Substitutions in a nanobody against a Mytilus CS domain-containing protein

The nanobody covered a surface made mostly of beta strands on a CS domain-containing protein from Mytilus. There, an isoleucine and a tyrosine lay among acidic, basic and neutral polar side chains.

Target sequence: MAEKEEYTIPDAITEEISSKIVETYISIPGLEVKWKIPGIGTAELKNNCSVTPTFNTESLEVVAVVKKDNGVEHKYKYTVQKLPGEIIPSECSTKFKDDQITIVLKKANQSSWEVLLQRGLEQAK

Starting nanobody: QLQLVESGGGLVQAGGSMRLSCAASRNIQIYSMGWHRQAPGKQRELVAKIFLRKIYYADSVKGRFTISRDNTKNTVYLQMNSLKVEDTAVYYCAAVKPSDDEPYWGQGTQVTVSS

Folding the sequences together gives this model.
């Protein structure tokens, strides 16, 4: 009998930044970062954290694992099964701050997602 | 850009309660909102913050202070109960969007707790 991993669905909110860029901010309690030079560039994850993004043309998944001081791992999975439009996977990325991940999506077409985003990226199936 | 205006500060007796408000000039839903305080001669310290539904409190205020937000009114609140003299400080509202490096700050509101 295969064991099913248990993931927490993180809270999230999405903003259309421009005709080409959409950003999703997700809350990952306990995510920790370090800076090479404070306040300059992008932060790196501390070694007790991992984040694995997967971008496809119309979907995405971000898995985050945070190991707490007591050794317990908290696992998070943010999934969008069908995006409002196509993205360019190779131009999408993630950025980190303490307790949060920013998902940066590059739209393949310059059509606005603003109306479609009124309820966030959550999709009814 | 985003403007923040604190209100609700003043003089209160130890053991009393006070509620601070922070009104924002635009929607705050995408921001990490927080309250900081600075007592005379001390550095500014984080008191509480809220991002989406996740909340942090400094140990010194946990159990006594409650942060909340009302996105429809673009307002963040700090309910302060069981106030102590050491809670005396200027309280500042802060907002930072996850993609931004610099927070927006309000001008602050004085809270004075007398014995």
């Amino acid at each position: 009998m295969a064991e099913k991993e248990e993931y927490t669905i993180p809270d999230a909110i999405t903003e259309e930044i421009s005709s080409k860029i959409v950003e999703t901010y997700i809350s990952i309690p306990g995510l920790e970062v370090k800076w090479k030079i404070p306040g300059i560039g992008t932060a790196e994850l501390k070694n007790n954290c991992s984040v694995t993004p997967t971008f496809n043309t119309e979907s995405l998944e971000v898995v985050a694992v945070v190991k707490k001081d007591n050794g317990v791992e908290h696992k998070y999975k943010y999934t969008v099964q069908k995006l409002p439009g196509e993205i360019i996977p190779s131009e999408c990325s993630t950025k980190f701050k303490d307790d949060q991940i920013t998902i940066v999506l590059k739209k393949a077409n310059q059509s606005s997602w603003e109306v479609l985003l009124q309820r966030g990226l959550e999709q009814a199936k | 850009q985003l403007q923040l205006v604190e209100s609700g500060g003043g003089l209160v007796q130890a053991g009393g309660s006070m509620r601070l408000s922070c009104a924002a000039s635009r929607n705050i839903q995408i921001y990490s909102m927080g309250w900081h305080r600075q007592a005379p001669g001390k550095q500014r310290e984080l008191v509480a913050k809220i991002f989406l539904r996740k909340i942090y409190y400094a140990d010194s205020v946990k159990g006594r202070f409650t942060i909340s937000r009302d996105n429809t009114k673009n307002t963040v609140y700090l309910q302060m109960n069981s106030l102590k003299v050491e809670d005396t400080a200027v309280y500042y509202c802060a907002a930072v969007k996850p993609s931004d490096d610099e927070p927006y700050w309000g001008q602050g509101t004085q809270v004075t707790v007398s014995s």

Every complex described here was modelled, and each outcome was a prediction drawn from those models rather than a measurement. Numbering runs sequentially along each chain, without an antibody scheme. Residues belong to the nanobody unless marked as the target's. Each variant was compared with the parent sequence, the best design up to that point.

1. The substitution p.Lys54Asn replaced a CDR2 lysine that rested against target Pro29. Predicted affinity was much higher, and the variant became the parent sequence. Asn54 formed a hydrogen bond with target Ser27, although the benefit may have come mainly from removing a long, positively charged side chain.

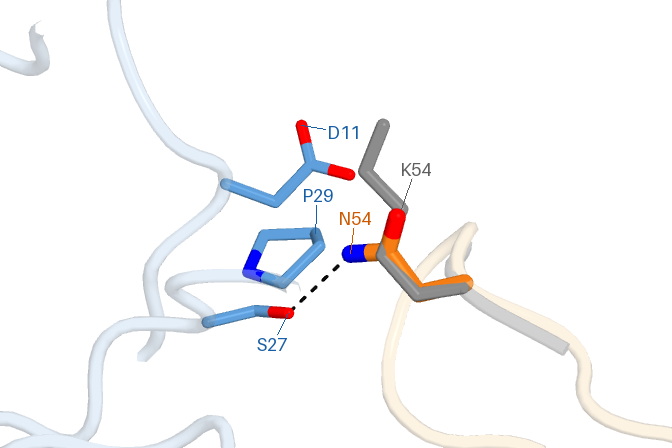
The p.Lys54Asn site, with the old side chain in gray, the new one in orange, and target Asp11, Ser27 and Pro29 in blue. The close-ups each come from a single predicted structure, whose polar contacts are dashed; the discussion ignores those that don't recur across predictions.

2. In CDR2, p.Leu52Ile altered a leucine lying against target Asp11, Ala12 and Ile13. The variant had lower predicted affinity and was dropped. Isoleucine reached the same residues, but Asn54 lost its bond to target Ser27. Branching closer to the backbone probably fitted this patch less well.

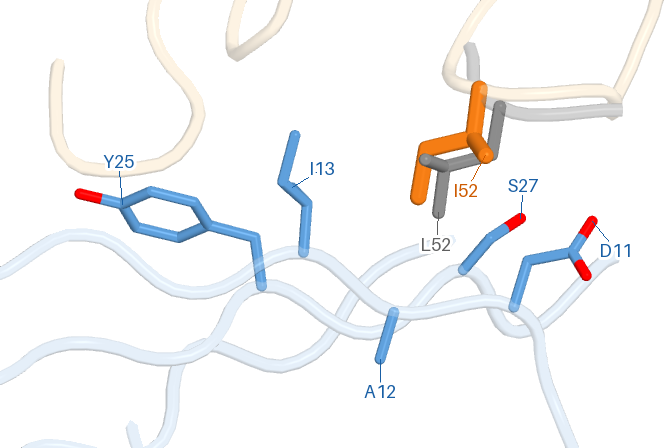
The p.Leu52Ile substitution beside target Asp11, Ala12 and Ile13.

3. The pair p.Phe51Ser/p.Asp100Tyr changed a CDR2 ring that touched target Ser27 and a CDR3 aspartate with a backbone hydrogen bond to target Lys97. Predicted affinity was far lower, and neither was kept. The nanobody could not be placed reliably, leaving the new contacts unknown. Loss of the ring, the acid or both may have been responsible.

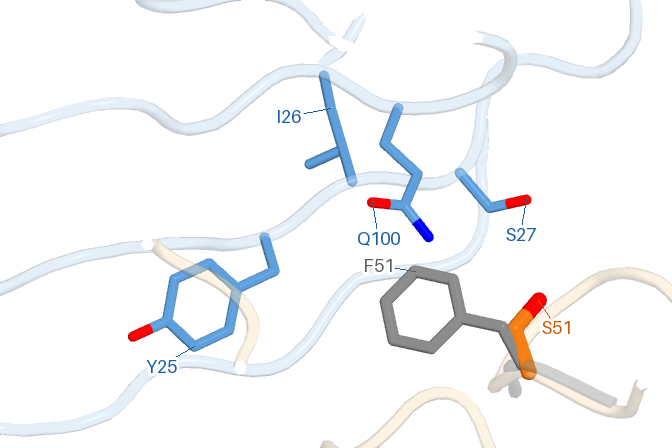
The p.Phe51Ser site, with the variant laid onto the parent's pose, near target Tyr25, Ser27 and Gln100.

4. With p.Asp100Glu, the acidic residue that shared a backbone hydrogen bond with target Lys97 grew by one carbon. Predicted affinity was essentially unchanged, so the parent sequence stayed. Glu100 preserved the bond and the charge, which may explain the tolerance, although some contacts made by Ile30, Pro98 and the nanobody's own Lys97 disappeared.

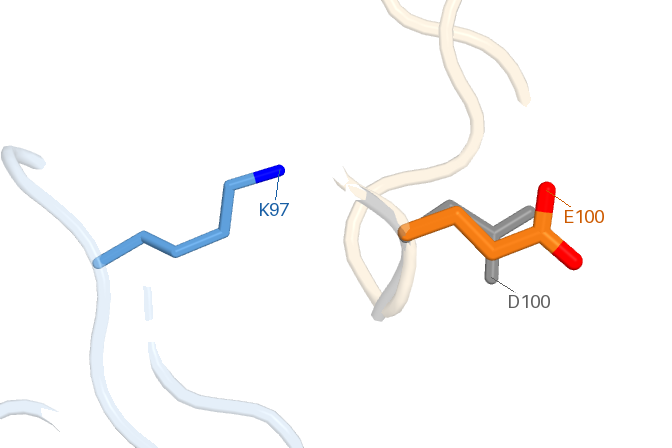
The p.Asp100Glu substitution next to target Lys97.

5. The variant p.Ile30Val/p.Asp100Glu combined that longer acid with the shortening of a CDR1 residue touching target Ile13, Glu15 and Tyr25. Predicted affinity came out higher, and both substitutions were carried forward. Both positions retained their contacts, and Ser99 gained a hydrogen bond to target Tyr25. Since Glu100 alone had been neutral, valine likely made the difference, perhaps by letting the loops settle closer.

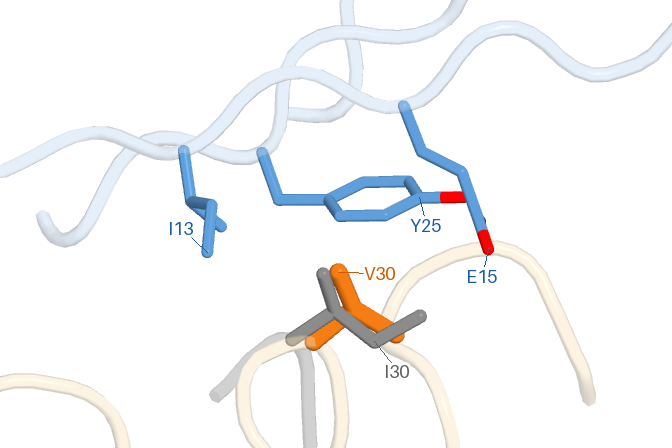
The p.Ile30Val substitution among target Ile13, Glu15 and Tyr25.

6. In CDR3, p.Lys97Gly/p.Glu100Phe replaced two residues with backbone hydrogen bonds to target Lys97. The nanobody's lysine also formed a salt bridge with target Glu15 and leaned on target Tyr25. Much lower predicted affinity ruled the pair out. Gly97 retained only the backbone bond, Phe100 found no stable partner, and Ser99 lost its bond to target Glu23. Removing either charge could have contributed.

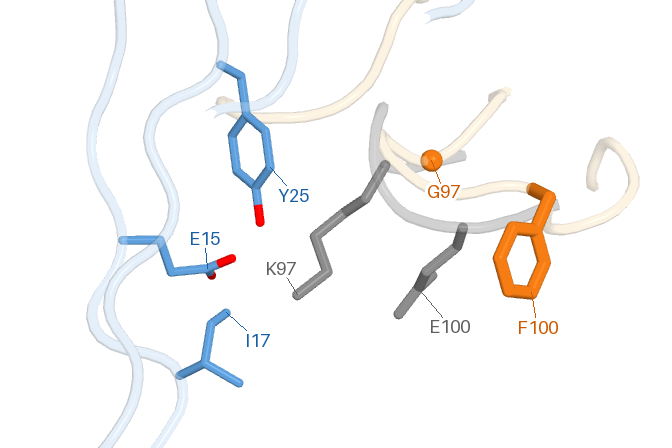
The p.Lys97Gly/p.Glu100Phe variant with target Glu15, Ile17 and Tyr25.

7. The substitution p.Ser99Asn enlarged a CDR3 serine that hydrogen-bonded to target Glu23 and Tyr25. It lowered predicted affinity and was set aside. Asn99 still bonded to target Glu23 and now touched target Thr102, but both it and Phe51 lost contact with target Tyr25. The amide was probably too large to sit as serine had.

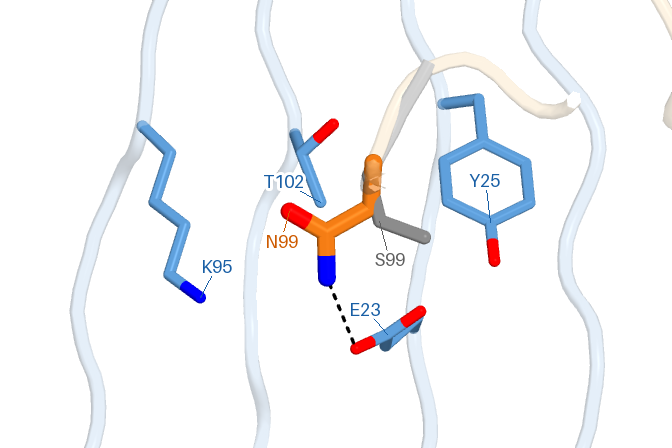
The p.Ser99Asn substitution near target Glu23, Tyr25 and Thr102.

8. In p.Asn54Asp/p.Glu100Met, the outgoing asparagine by now only grazed target Ser27, Pro29 and Asp99, while the glutamate had its backbone bond to target Lys97. Predicted affinity fell steeply, and the parent sequence stood. Asp54 bonded to target Ser27 but lay near the like charge of target Asp11, and Met100 kept the backbone bond. Repulsion at one site and a missing acid at the other were both plausible causes.

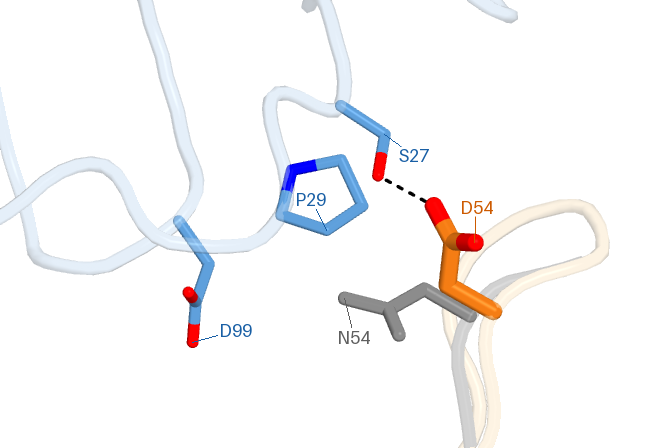
The p.Asn54Asp substitution with target Ser27, Pro29 and Asp99.

9. The CDR2 substitution p.Arg53Asn exchanged an arginine that formed a salt bridge with target Asp11. Predicted affinity stayed about level, and arginine was retained. Asn53 lay against the same aspartate and hydrogen-bonded to it, suggesting that a neutral polar contact could serve as well.

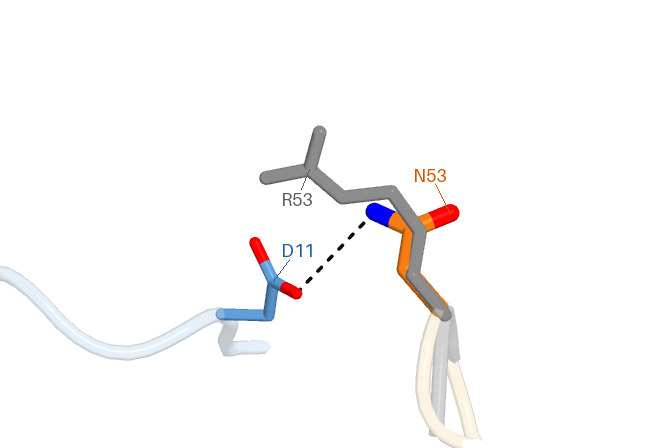
The p.Arg53Asn substitution beside target Asp11.

10. On its own, p.Glu100Phe put an aromatic ring in place of the glutamate joined by a backbone bond to target Lys97. The result was a far lower predicted affinity, so glutamate stayed. Phe100 lost the bond and hardly reached that lysine. An acid probably suited the nearby positive charge better, and this substitution could account for much of the loss in variant 6.

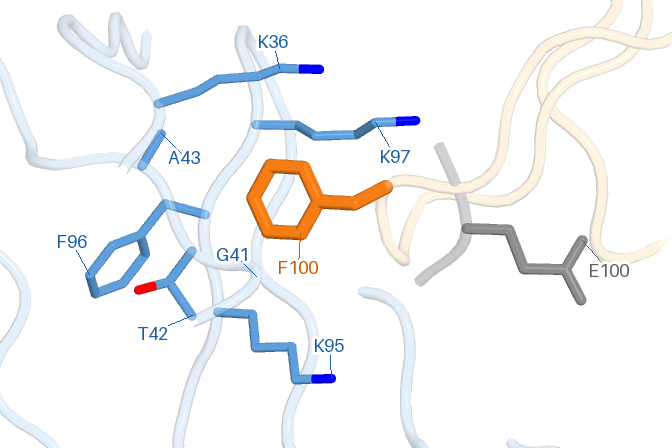
The p.Glu100Phe site with target residues including Lys36, Lys95, Phe96 and Lys97.

11. The pair p.Arg53Ser/p.Ser99Thr changed the arginine paired with target Asp11 and the serine bonded to target Glu23 and Tyr25. Predicted affinity was lower, and both were discarded. Ser53 hydrogen-bonded to target Asp11, whereas Thr99 lost serine's bonds and rested on target Thr102. Variants 7 and 9 made position 99 the likelier cause, though neither substitution was tested alone.

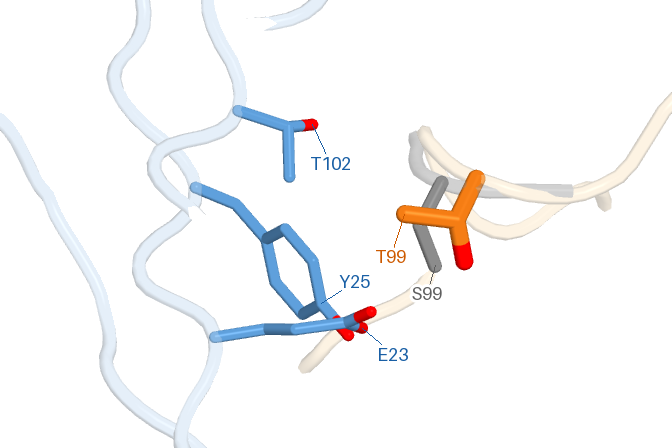
The p.Ser99Thr substitution near target Glu23, Tyr25 and Thr102.

12. In CDR3, p.Pro98Ser replaced a proline that sat against target Tyr25 and Gln100 and made a backbone bond to target Lys97. With predicted affinity lower, the parent sequence remained. Ser98 made new hydrogen bonds to target Gln100 and Thr102, but neighbouring Ser99 let go of target Tyr25. Proline's shaping of the loop may have been worth more than the added bonds.

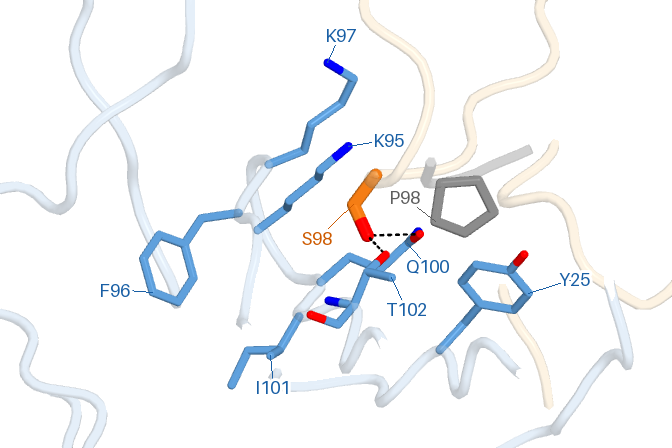
The p.Pro98Ser substitution among target Tyr25, Lys97, Gln100 and Thr102.

13. The substitution p.Ser32Asp changed a CDR1 serine that only brushed target Gln100. Predicted affinity was higher, making this variant the parent sequence. Asp32 hydrogen-bonded to that glutamine, probably because its longer side chain brought an acceptor within reach of the amide.

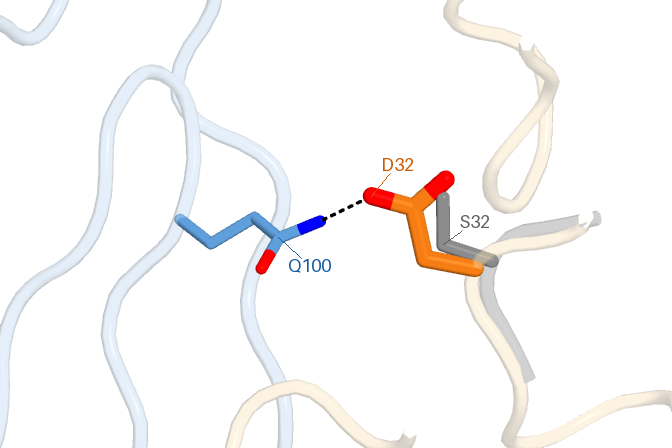
The p.Ser32Asp substitution next to target Gln100.

14. With p.Asn54Leu, a hydrophobic residue replaced the asparagine in faint contact with target Ser27, Pro29 and Asp99. No appreciable change in predicted affinity followed, and asparagine stayed. Leu54 settled against target Pro29 and Asp99. Its side chain cannot hydrogen-bond, which supported the idea that variant 1 had gained mostly by losing lysine.

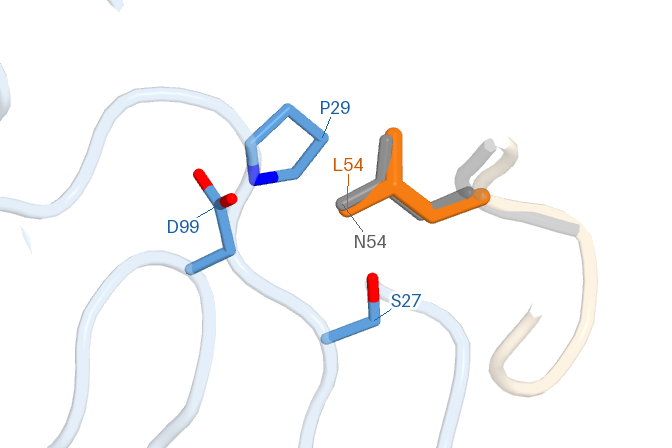
The p.Asn54Leu substitution with target Ser27, Pro29 and Asp99.

15. The variant p.Asp32Met/p.Leu52Val altered the aspartate bonded to target Gln100 and the leucine covering target Asp11, Ala12 and Ile13. Its predicted affinity was much lower, and it went no further. Met32 scarcely met the glutamine, and Val52 reached only target Asp11. The lost bond and the reduced packing may both have mattered.

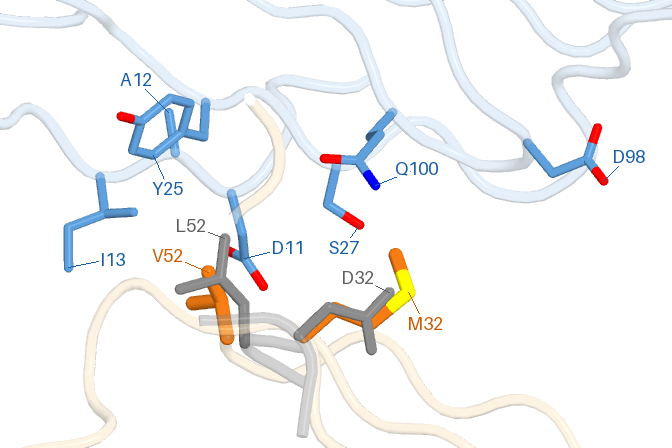
The p.Asp32Met/p.Leu52Val variant with target Asp11, Ala12, Ile13 and Gln100.

16. The pair p.Gln29Leu/p.Lys97Trp replaced a CDR1 glutamine lying on target Ile13 and the lysine that engaged target Glu15 and Tyr25. Predicted affinity was lower, so neither was adopted. Leu29 kept its contact. Trp97 touched both of the lysine's partners and hydrogen-bonded to the tyrosine, but lacked the salt bridge and the backbone bond to target Lys97. Those losses offered a possible reason, without excluding an effect of Leu29.

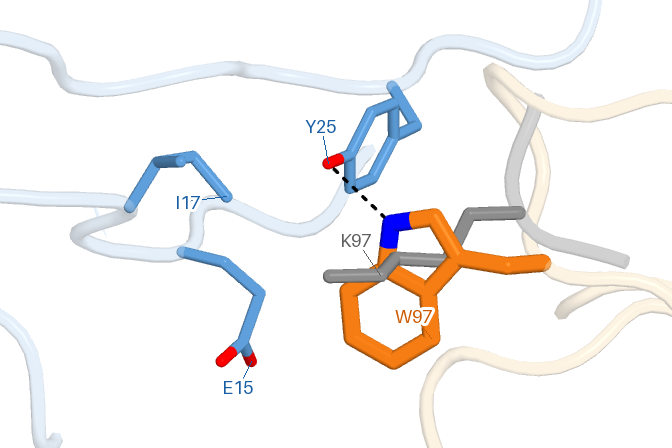
The p.Lys97Trp substitution near target Glu15, Ile17 and Tyr25.

17. The substitution p.Arg53Lys swapped the arginine salt-bridged to target Asp11 for another basic residue. Predicted affinity held roughly steady, and the parent sequence was kept. Lys53 touched the aspartate without forming a salt bridge, again suggesting that the bridge added little.

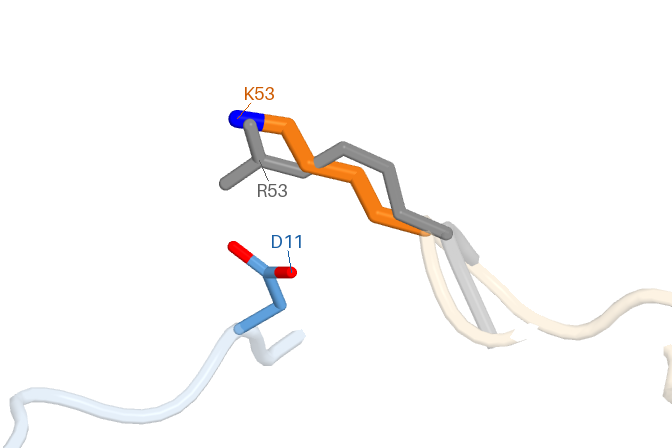
The p.Arg53Lys substitution beside target Asp11.

The best design overall was variant 13, which carried p.Ile30Val/p.Ser32Asp/p.Lys54Asn/p.Asp100Glu. Its interface was modelled with confidence, and its predicted affinity was far higher than that of the starting nanobody.

Final nanobody: QLQLVESGGGLVQAGGSMRLSCAASRNIQVYDMGWHRQAPGKQRELVAKIFLRNIYYADSVKGRFTISRDNTKNTVYLQMNSLKVEDTAVYYCAAVKPSEDEPYWGQGTQVTVSS

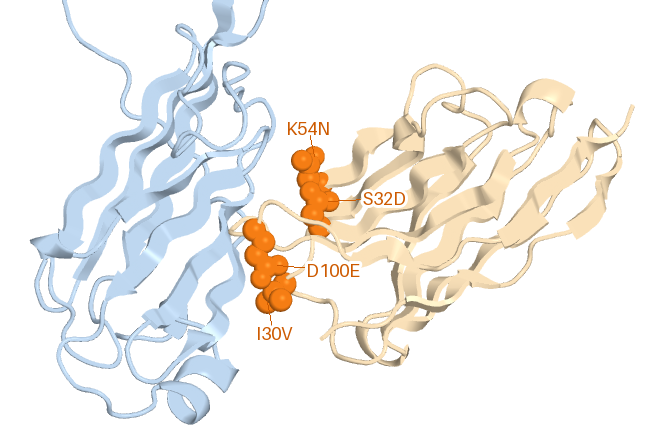
The whole final complex, with the target in pale blue, the nanobody in pale orange and the side chains that differ from the start as orange spheres.

Against this target, the predictions favored a closely fitted CDR3: proline at 98 against target Tyr25, a small serine at 99 bonding to target Glu23 and Tyr25, and either acid at 100 near target Lys97. They also leaned toward lysine at nanobody position 97, opposite target Glu15, and phenylalanine at 51, though both were replaced only in paired substitutions.

In CDR1 and CDR2, they favored valine at 30 and leucine at 52 around target Ile13, aspartate at 32 to reach target Gln100, and an uncharged residue, asparagine or leucine, at 54. Position 53 accepted arginine, lysine or asparagine. They argued against phenylalanine at 100, lysine at 54, beta branching at 52, larger residues at 99, and trading Pro98 for a serine even when it added hydrogen bonds.